Interviewer: Let's start with the two sequences.

Designer: The target is a PepSY domain-containing protein from Hymenobacter, possibly one domain of it: MSSIPSRQPASTAAAASTEAQARAAVVRFVMQQPNAALYQLDSARVLEVDDHWQILVPRTDWAGRMPNKAAFDVDKQTGAVSPLAVK
The binder is a nanobody, numbered sequentially along the chain shown: QVQLVESGGGLVQAGGSLRLSCTASGRTFDDYVVAWFRQAPGKERDRVSAITWITGRTWYHDSVKGRFTISRDNAKNTVYLQMNSLKPEDTAVYYCAARQWGSSSSDSAYAYWGQGTQVTVSS

Structure prediction before any mutation:
Amino acid sequence: MSSIPSRQPASTAAAASTEAQARAAVVRFVMQQPNAALYQLDSARVLEVDDHWQILVPRTDWAGRMPNKAAFDVDKQTGAVSPLAVK
Amino acid sequence: QVQLVESGGGLVQAGGSLRLSCTASGRTFDDYVVAWFRQAPGKERDRVSAITWITGRTWYHDSVKGRFTISRDNAKNTVYLQMNSLKPEDTAVYYCAARQWGSSSSDSAYAYWGQGTQVTVSS
Repeated sequence: MSSIPSRQPASTAAAASTEAQARAAVVRFVMQQPNAALYQLDSARVLEVDDHWQILVPRTDWAGRMPNKAAFDVDKQTGAVSPLAVK
Repeated sequence: QVQLVESGGGLVQAGGSLRLSCTASGRTFDDYVVAWFRQAPGKERDRVSAITWITGRTWYHDSVKGRFTISRDNAKNTVYLQMNSLKPEDTAVYYCAARQWGSSSSDSAYAYWGQGTQVTVSS
């Protein structure tokens, strides 16, 4: 009797309670993007917002634009990263 | 070189409304937090409200929640403070100020300050 089919791996919940962890979460998120090389991750700016972080990352191809940075929200508890609308 | 100019202050009766404007000139500051502060004579300056320029996240001092609304119009480089249900205790000089992301949230991290606009609420 075969076992139950394999289940998906458990969610990788990597807390992002520190600025360094939040930056790392955004790095992992951006590295999945086809244009990852355009993100100046070492120049990111971080803002703590209650139980979340907001992180702005300059884009080399947006120099001279407004806005010239991409924005990301990071949940401190789960490490989940979401792009934010910027104006 | 960023300059901030406030306007919209004045005299108003208790229960009334005012809208303050803070217009930025110079370069864009998309990684900045813009805040309104107020200072009454003989009192320390208090942060009233703040907004992130680019993402629009807002904060309010408990004494103004539900009465004041901060907003921005990035096309006009302007931040607004809509003040409703005004009380005599809201009488103060109101300043707009800006700090960069990644700096301390303390008042000393605000690098750019307007000259202030007087708000007077009569009873």

Interviewer: Where on the target does it sit, and how far can we trust what you tell us?

Designer: It sits on strands carrying Arg45, Val46, Leu47, Val49, Gln54 and Leu56, with Lys69 on another strand and loop residues such as Met66, Pro67 and Val86 nearby. So the surface mixes greasy patches with positive charges. All structures and outcomes here are computed, not measured, and experiments could disagree. In the starting model, the binder's CDR1 offers Asp30 to the target's Lys69 and Asp31 to its Arg45. CDR2 lays Ile54 on Leu56, Pro67 and Val86, and CDR3 contributes Trp101 and Gly102.

Interviewer: The first trial is W53R/W59F, two tryptophans in CDR2. What happens?

Designer: It is predicted to diminish binding strongly, so the parent sequence stays. In the parent sequence, Trp59 packs against the target's Val49, while Trp53 only grazes Met66. With both substitutions, the model no longer settles on a trustworthy pose. Arg53 puts a charge beside a greasy methionine, which may hurt, but the pair can't be separated.

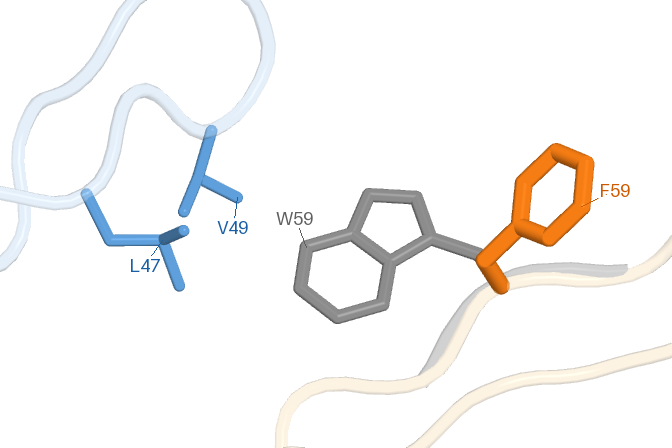
W59F laid onto the earlier design's pose, near target residues Leu47 and Val49, with the old side chain gray, the new one orange and the target blue. The close-ups each come from a single predicted structure, whose polar contacts are dashed; the discussion ignores those that don't recur across predictions.

Interviewer: Next, R99W/G102L in CDR3. How does that pair do?

Designer: It underperforms the parent sequence in silico by a wide margin and is dropped. Gly102 pairs backbone to backbone with the target's Val46, and Arg99 lightly touches Leu47. Neither contact can be read reliably afterwards. Leucine is much bulkier than glycine, so crowding at 102 is a plausible cause, though R99W may share the blame.

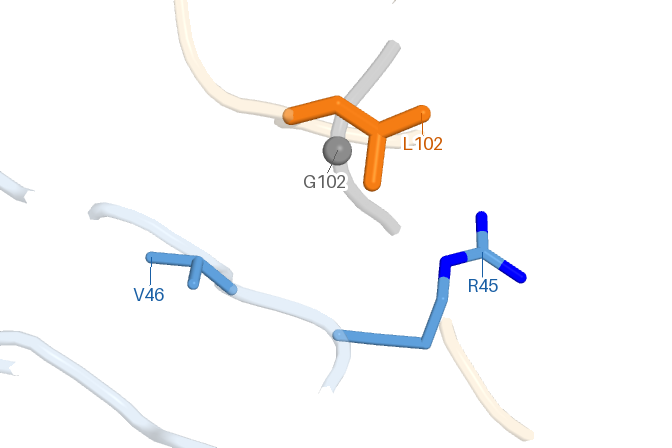
G102L beside target residues Arg45 and Val46.

Interviewer: The next trial is T52S/G102E, one residue in CDR2 and one in CDR3. Better or worse?

Designer: Much worse, as predicted, and the parent sequence is kept. Thr52 makes only slight contact with the target's Leu47 and Gln54, and serine is smaller still. Gly102 again has its backbone bond to Val46 at stake, and the placement again becomes unreliable. Glutamate, like leucine, adds bulk at 102, but this trial doesn't show which substitution matters.

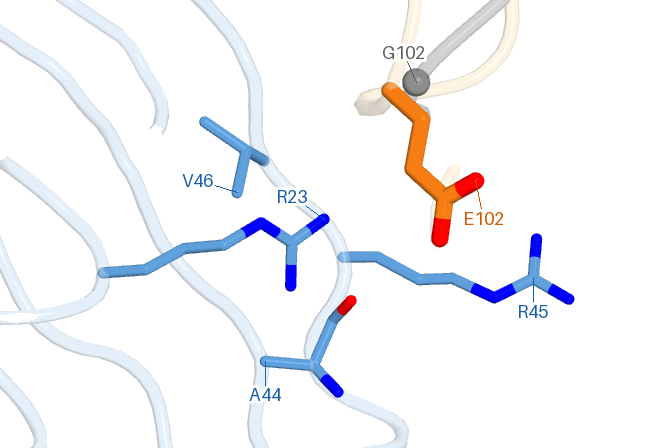
G102E with target residues Arg23, Ala44, Arg45 and Val46.

Interviewer: Now D30N/R57P, touching CDR1 and CDR2. What does the model say?

Designer: Binding is predicted to diminish sharply, and neither substitution is carried forward. Asp30 forms a salt bridge with the target's Lys69, and Arg57 packs on Val49. Asparagine is uncharged, so it can't keep that salt bridge, which probably costs something. Proline also removes the long arginine side chain, and the prediction doesn't divide the loss between them.

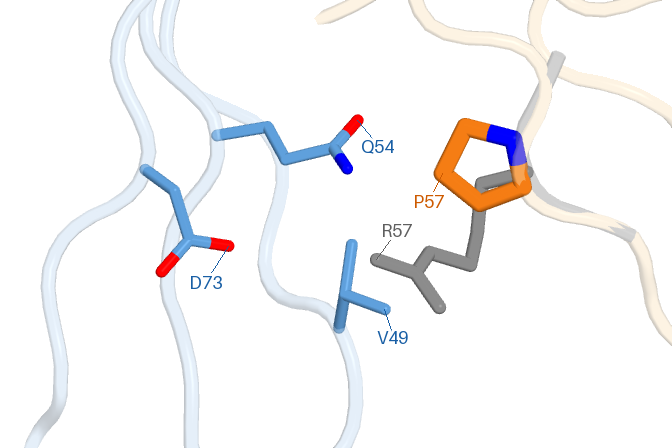
R57P laid onto the earlier design's pose, near target residues Val49, Gln54 and Asp73.

Interviewer: T52I/Q100H puts a greasier residue in CDR2 and a histidine in CDR3. Does it help?

Designer: No, it falls far below the parent sequence in silico. Thr52 lightly touches Leu47 and Gln54 on the target, and Gln100 packs on Arg45. Isoleucine looks reasonable beside a leucine, yet the pair yields no dependable complex. The contacts don't say why, so this is weak evidence against either substitution alone.

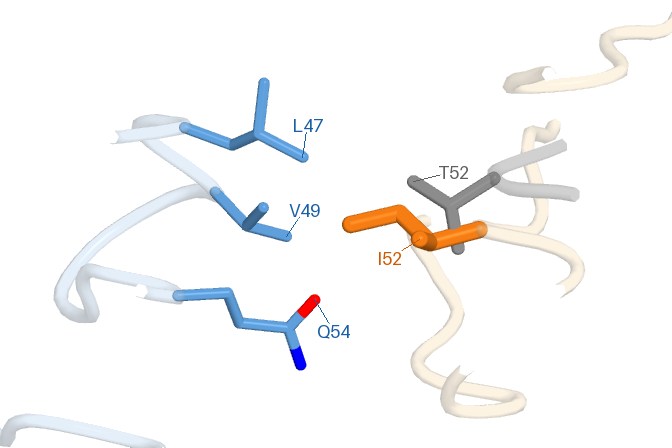
T52I near target residues Leu47, Val49 and Gln54.

Interviewer: And D30E/I54P? The first keeps the negative charge, and the second puts proline in CDR2.

Designer: The pair is predicted to weaken binding greatly, so the parent sequence remains. Asp30 holds Lys69, and Ile54 covers the target's Leu56, Pro67 and Val86. The new complex can't be placed with confidence. Proline has less greasy surface than isoleucine, which may leave that patch poorly covered, but the longer acid at 30 isn't cleared either.

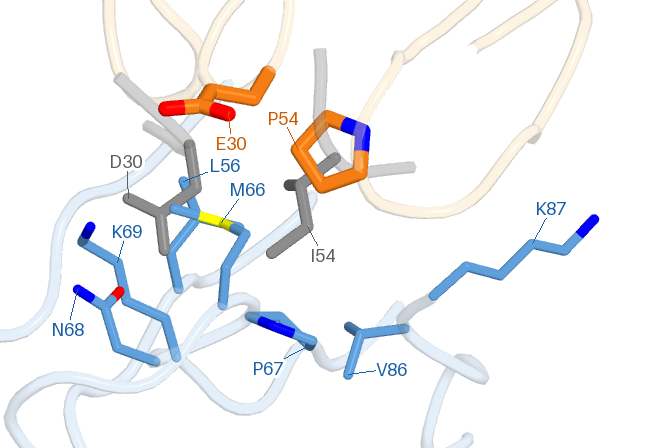
D30E and I54P among target residues Leu56, Met66, Pro67, Asn68, Lys69, Val86 and Lys87.

Interviewer: W53S/R99T trims two large side chains, one in CDR2 and one in CDR3. What follows?

Designer: A large predicted loss, and both are left behind. What stands out is how little these residues do at the interface: Trp53 brushes the target's Met66, and Arg99 brushes Leu47. Still, the modelled complex loses its definition. Such slight contacts don't explain so big a drop.

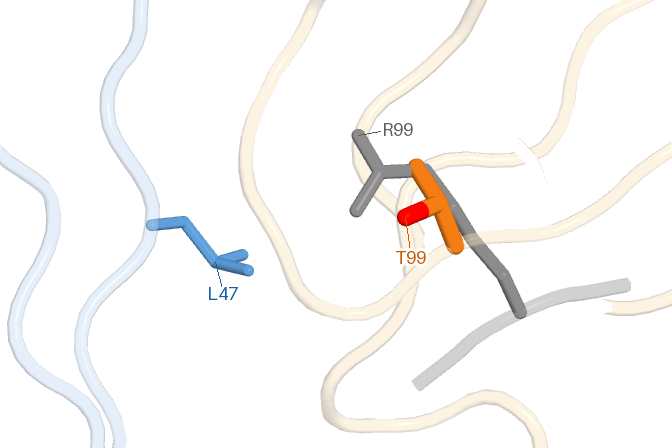
R99T near target residue Leu47.

Interviewer: Then I54R/W101I, in CDR2 and CDR3. Does the model tolerate it?

Designer: It doesn't; the pair underperforms badly in silico, and the parent sequence stands. Ile54 rests on Leu56, Pro67 and Val86, while Trp101 spreads over Arg45, Leu47, Gln54, Ile55 and Leu56. No reliable pose survives. Placing a charged arginine against a greasy patch is a likely problem, though losing the aromatic ring at 101 could matter just as much.

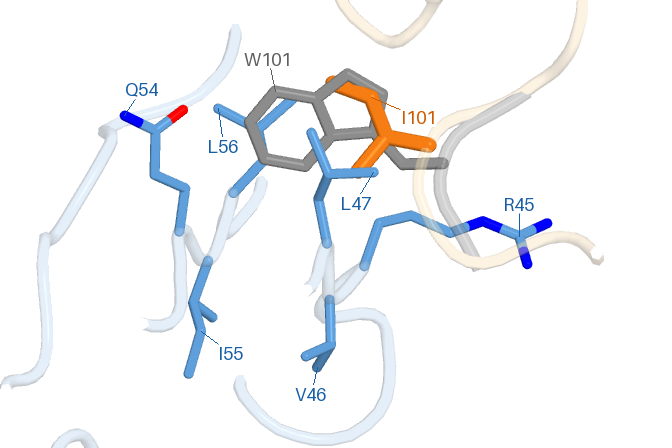
W101I laid onto the earlier design's pose, with target residues Arg45, Val46, Leu47, Gln54, Ile55 and Leu56.

Interviewer: T52I comes back, this time as T52I/W101F. How does that compare?

Designer: This one outperforms the parent sequence in silico, and both substitutions are carried forward. Ile52 now packs firmly on the target's Leu47 and Gln54, where threonine made slight contact. Phe101 still covers Arg45, Leu47, Gln54 and Leu56, adds Val46, gives up Ile55, and gains a hydrogen bond from its backbone to Arg45. Elsewhere, Arg57 packs on Gln54 and Ser103 hydrogen-bonds to Glu19. The likely reason is a better greasy fit that keeps an aromatic ring at 101, but the gain belongs to the pair.

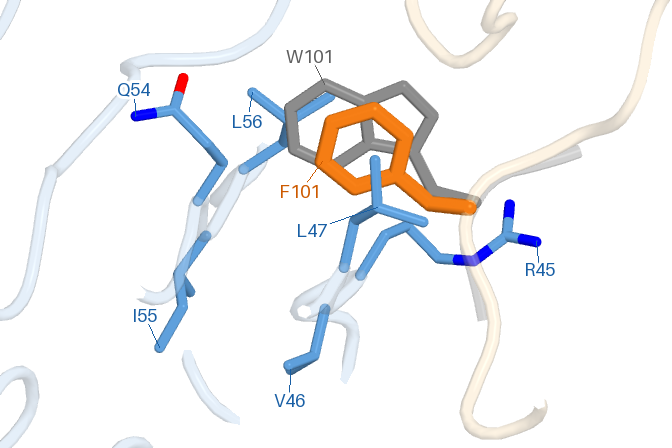
W101F among target residues Arg45, Val46, Leu47, Gln54, Ile55 and Leu56.

Interviewer: From that new parent sequence, S104T/S106Y changes two CDR3 serines. What is the effect?

Designer: Binding is predicted to diminish, so neither is kept. Residues 104 and 106 have no steady contact with the target before or after. The visible differences lie elsewhere: Arg57 no longer packs on Gln54, and Ser103 loses its hydrogen bond to Glu19. Those losses fit the result, but how the two substitutions would cause them isn't clear.

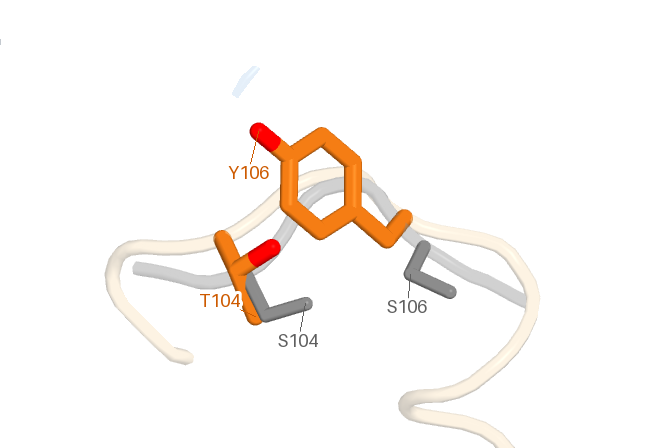
S104T and S106Y, with no target residue close enough to be drawn.

Interviewer: S106Y appears again in F29D/S106Y, now with a CDR1 phenylalanine turned into aspartate. Where does it land?

Designer: Far ahead of the parent sequence in silico, so both substitutions are carried forward. Phe29 had no steady contact with the target, whereas Asp29 forms a salt bridge with Lys69. The opposite charges offer a natural explanation. Tyr106 still touches nothing steadily, and Ser103 loses its bond to Glu19, so the improvement comes despite that loss. Aspartate is the likelier contributor, though the trial doesn't isolate it.

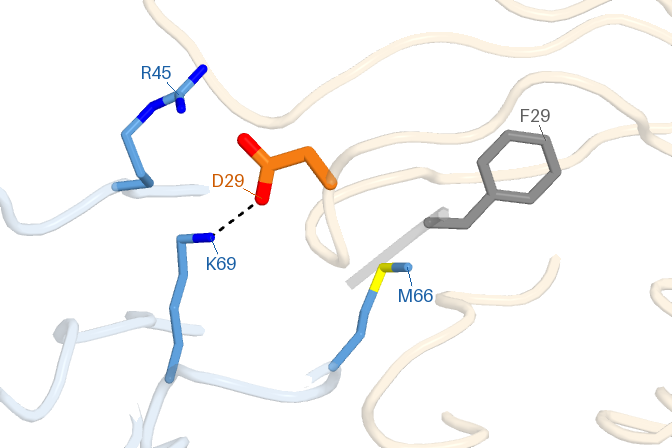
F29D, with the old binder laid onto the new pose, near target residues Arg45, Met66 and Lys69.

Interviewer: With Asp29 and Tyr106 in place, the next trial is S104T/A111D, both in CDR3. Any benefit?

Designer: None; it ranks below the parent sequence, which is retained. Thr104 keeps a slight touch on the target's Leu47 and adds an equally slight one on Glu48. Residue 111 has no steady contact either way. Nothing at the interface accounts for the predicted decline.

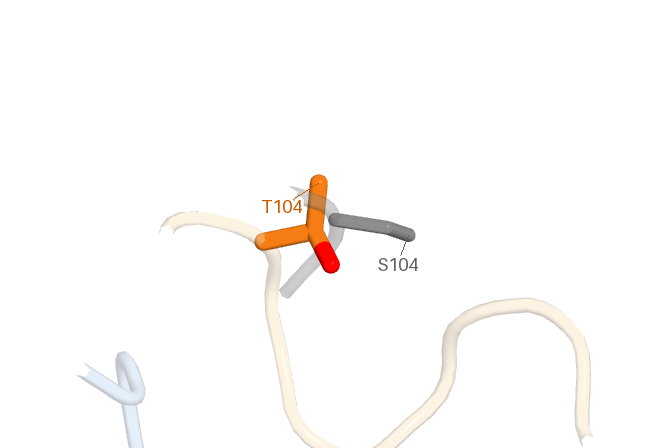
S104T, with no target residue close enough to be drawn.

Interviewer: R99K/D107L keeps a positive charge at 99 and removes a negative one at 107. What does that do?

Designer: It is predicted to diminish binding, and the parent sequence holds. Lys99 touches Leu47 as lightly as arginine did, and residue 107 stays clear of the target. The changes are in CDR1: Asp29 loses its salt bridge with Lys69, Asp31 picks one up, and Asp30 loses its contact with Pro67 and its hydrogen bond to the backbone of Asn68. Arg57 and Arg72 gain packing on the target's His52 and Lys87, which evidently doesn't compensate. Why CDR1 shifts is unexplained.

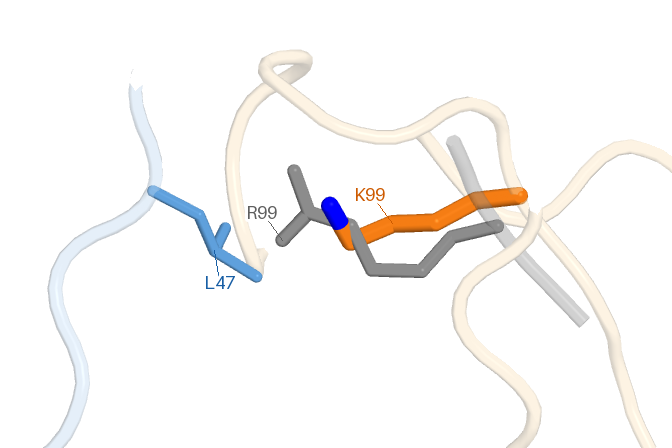
R99K near target residue Leu47.

Interviewer: D29E/S105Y tests a longer acid in CDR1 and adds a tyrosine in CDR3. Does the ranking move?

Designer: Hardly at all. It performs about level with the parent sequence in silico, so that sequence is kept. Glu29 preserves the salt bridge with Lys69, as its matching charge would suggest. Tyr105 packs on Leu47 and Val49 and pairs its backbone with that of Glu48, and Thr55 now packs on Gln54. Those extra contacts bring no predicted advantage.

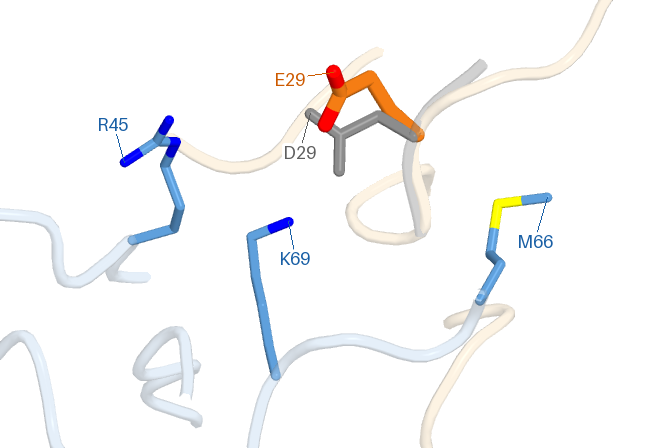
D29E near target residues Arg45, Met66 and Lys69.

Interviewer: D31G/G102D takes an acid out of CDR1 and puts one into CDR3. How does it fare?

Designer: Very poorly: a steep predicted drop, with nothing carried forward. Asp31 is the salt-bridge partner of the target's Arg45, and glycine has no charge to offer in its place. Gly102 is once more the residue pairing with Val46's backbone. The model again fails to commit to a pose, and either substitution could be responsible.

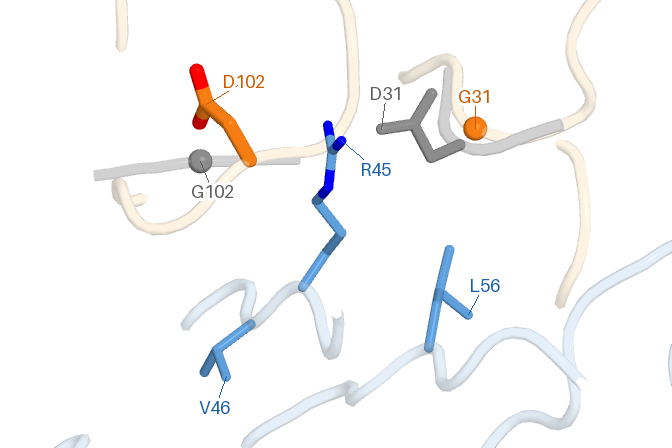
D31G and G102D near target residues Arg45, Val46 and Leu56.

Interviewer: Y106S/A111D returns 106 to serine and brings back the aspartate at 111. Up or down?

Designer: Down, in the prediction, so Tyr106 stays. Neither position has steady contact with the target in either version. Asp30 even gains a hydrogen bond to the backbone of Lys69, yet the ranking falls. The contacts leave this one unexplained.

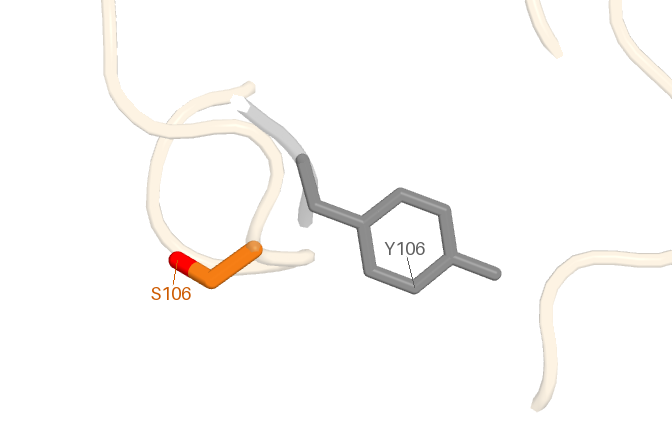
Y106S, with no target residue close enough to be drawn.

Interviewer: And R27M/I52N, in CDR1 and CDR2?

Designer: It is predicted to diminish binding severely, and the parent sequence survives. Arg27 packs on the target's Met66, and Ile52 on Leu47 and Gln54. With both replaced, no believable placement emerges. Asparagine is polar where isoleucine met a leucine, a probable weakness, though R27M can't be ruled out.

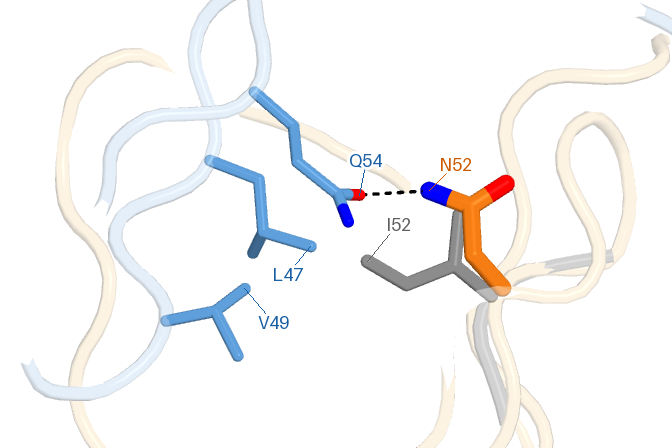
I52N near target residues Leu47, Val49 and Gln54.

Interviewer: That was the last trial. Which design comes out on top?

Designer: The one carrying F29D/T52I/W101F/S106Y. It far outperforms the starting design in silico, and its modelled interface is held with moderate confidence: QVQLVESGGGLVQAGGSLRLSCTASGRTDDDYVVAWFRQAPGKERDRVSAIIWITGRTWYHDSVKGRFTISRDNAKNTVYLQMNSLKPEDTAVYYCAARQFGSSSYDSAYAYWGQGTQVTVSS

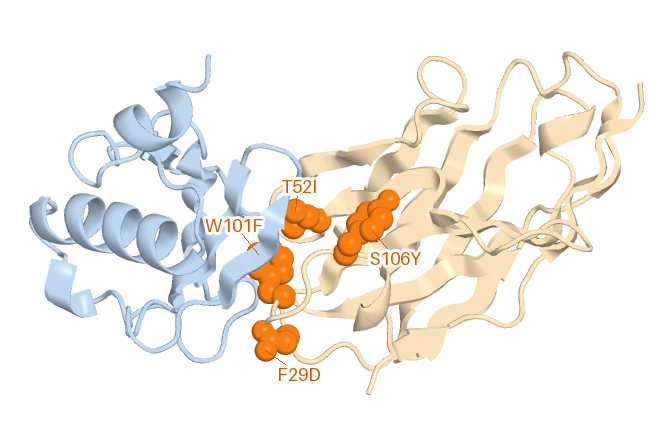
The whole final complex, target pale blue and binder pale orange, with the side chains that differ from the start as orange spheres.

Interviewer: So what does this target want from a binder?

Designer: The predictions favor acids in CDR1 facing the target's basic residues. Asp29 and Asp30 both reach Lys69, and Asp31 reaches Arg45. Glutamate seems acceptable at 29, but at 30 it appears only in a failing pair.

In CDR2, they favor greasy side chains: Ile52 over Leu47, and Ile54 over Leu56, Pro67 and Val86. Polar residues at 52, and proline or arginine at 54, all sit in pairs that rank far lower. Ile52 itself does well beside Phe101 but not beside His100, so its partners matter.

In CDR3, an aromatic at 101 is favored, with phenylalanine in the best design. Glycine at 102 looks worth protecting: leucine, glutamate and aspartate each coincide with a collapse of the predicted pose, although always alongside another substitution.

Interviewer: And away from the contacts?

Designer: Caution. Thr104 and Asp111 appear only in trials that rank lower, and Tyr106 has mixed results depending on its partner, all without steady target contacts to explain them. Extra contacts aren't a guarantee either, as Tyr105 shows. The predictions favor matching charge to charge and grease to grease, and keeping 102 small.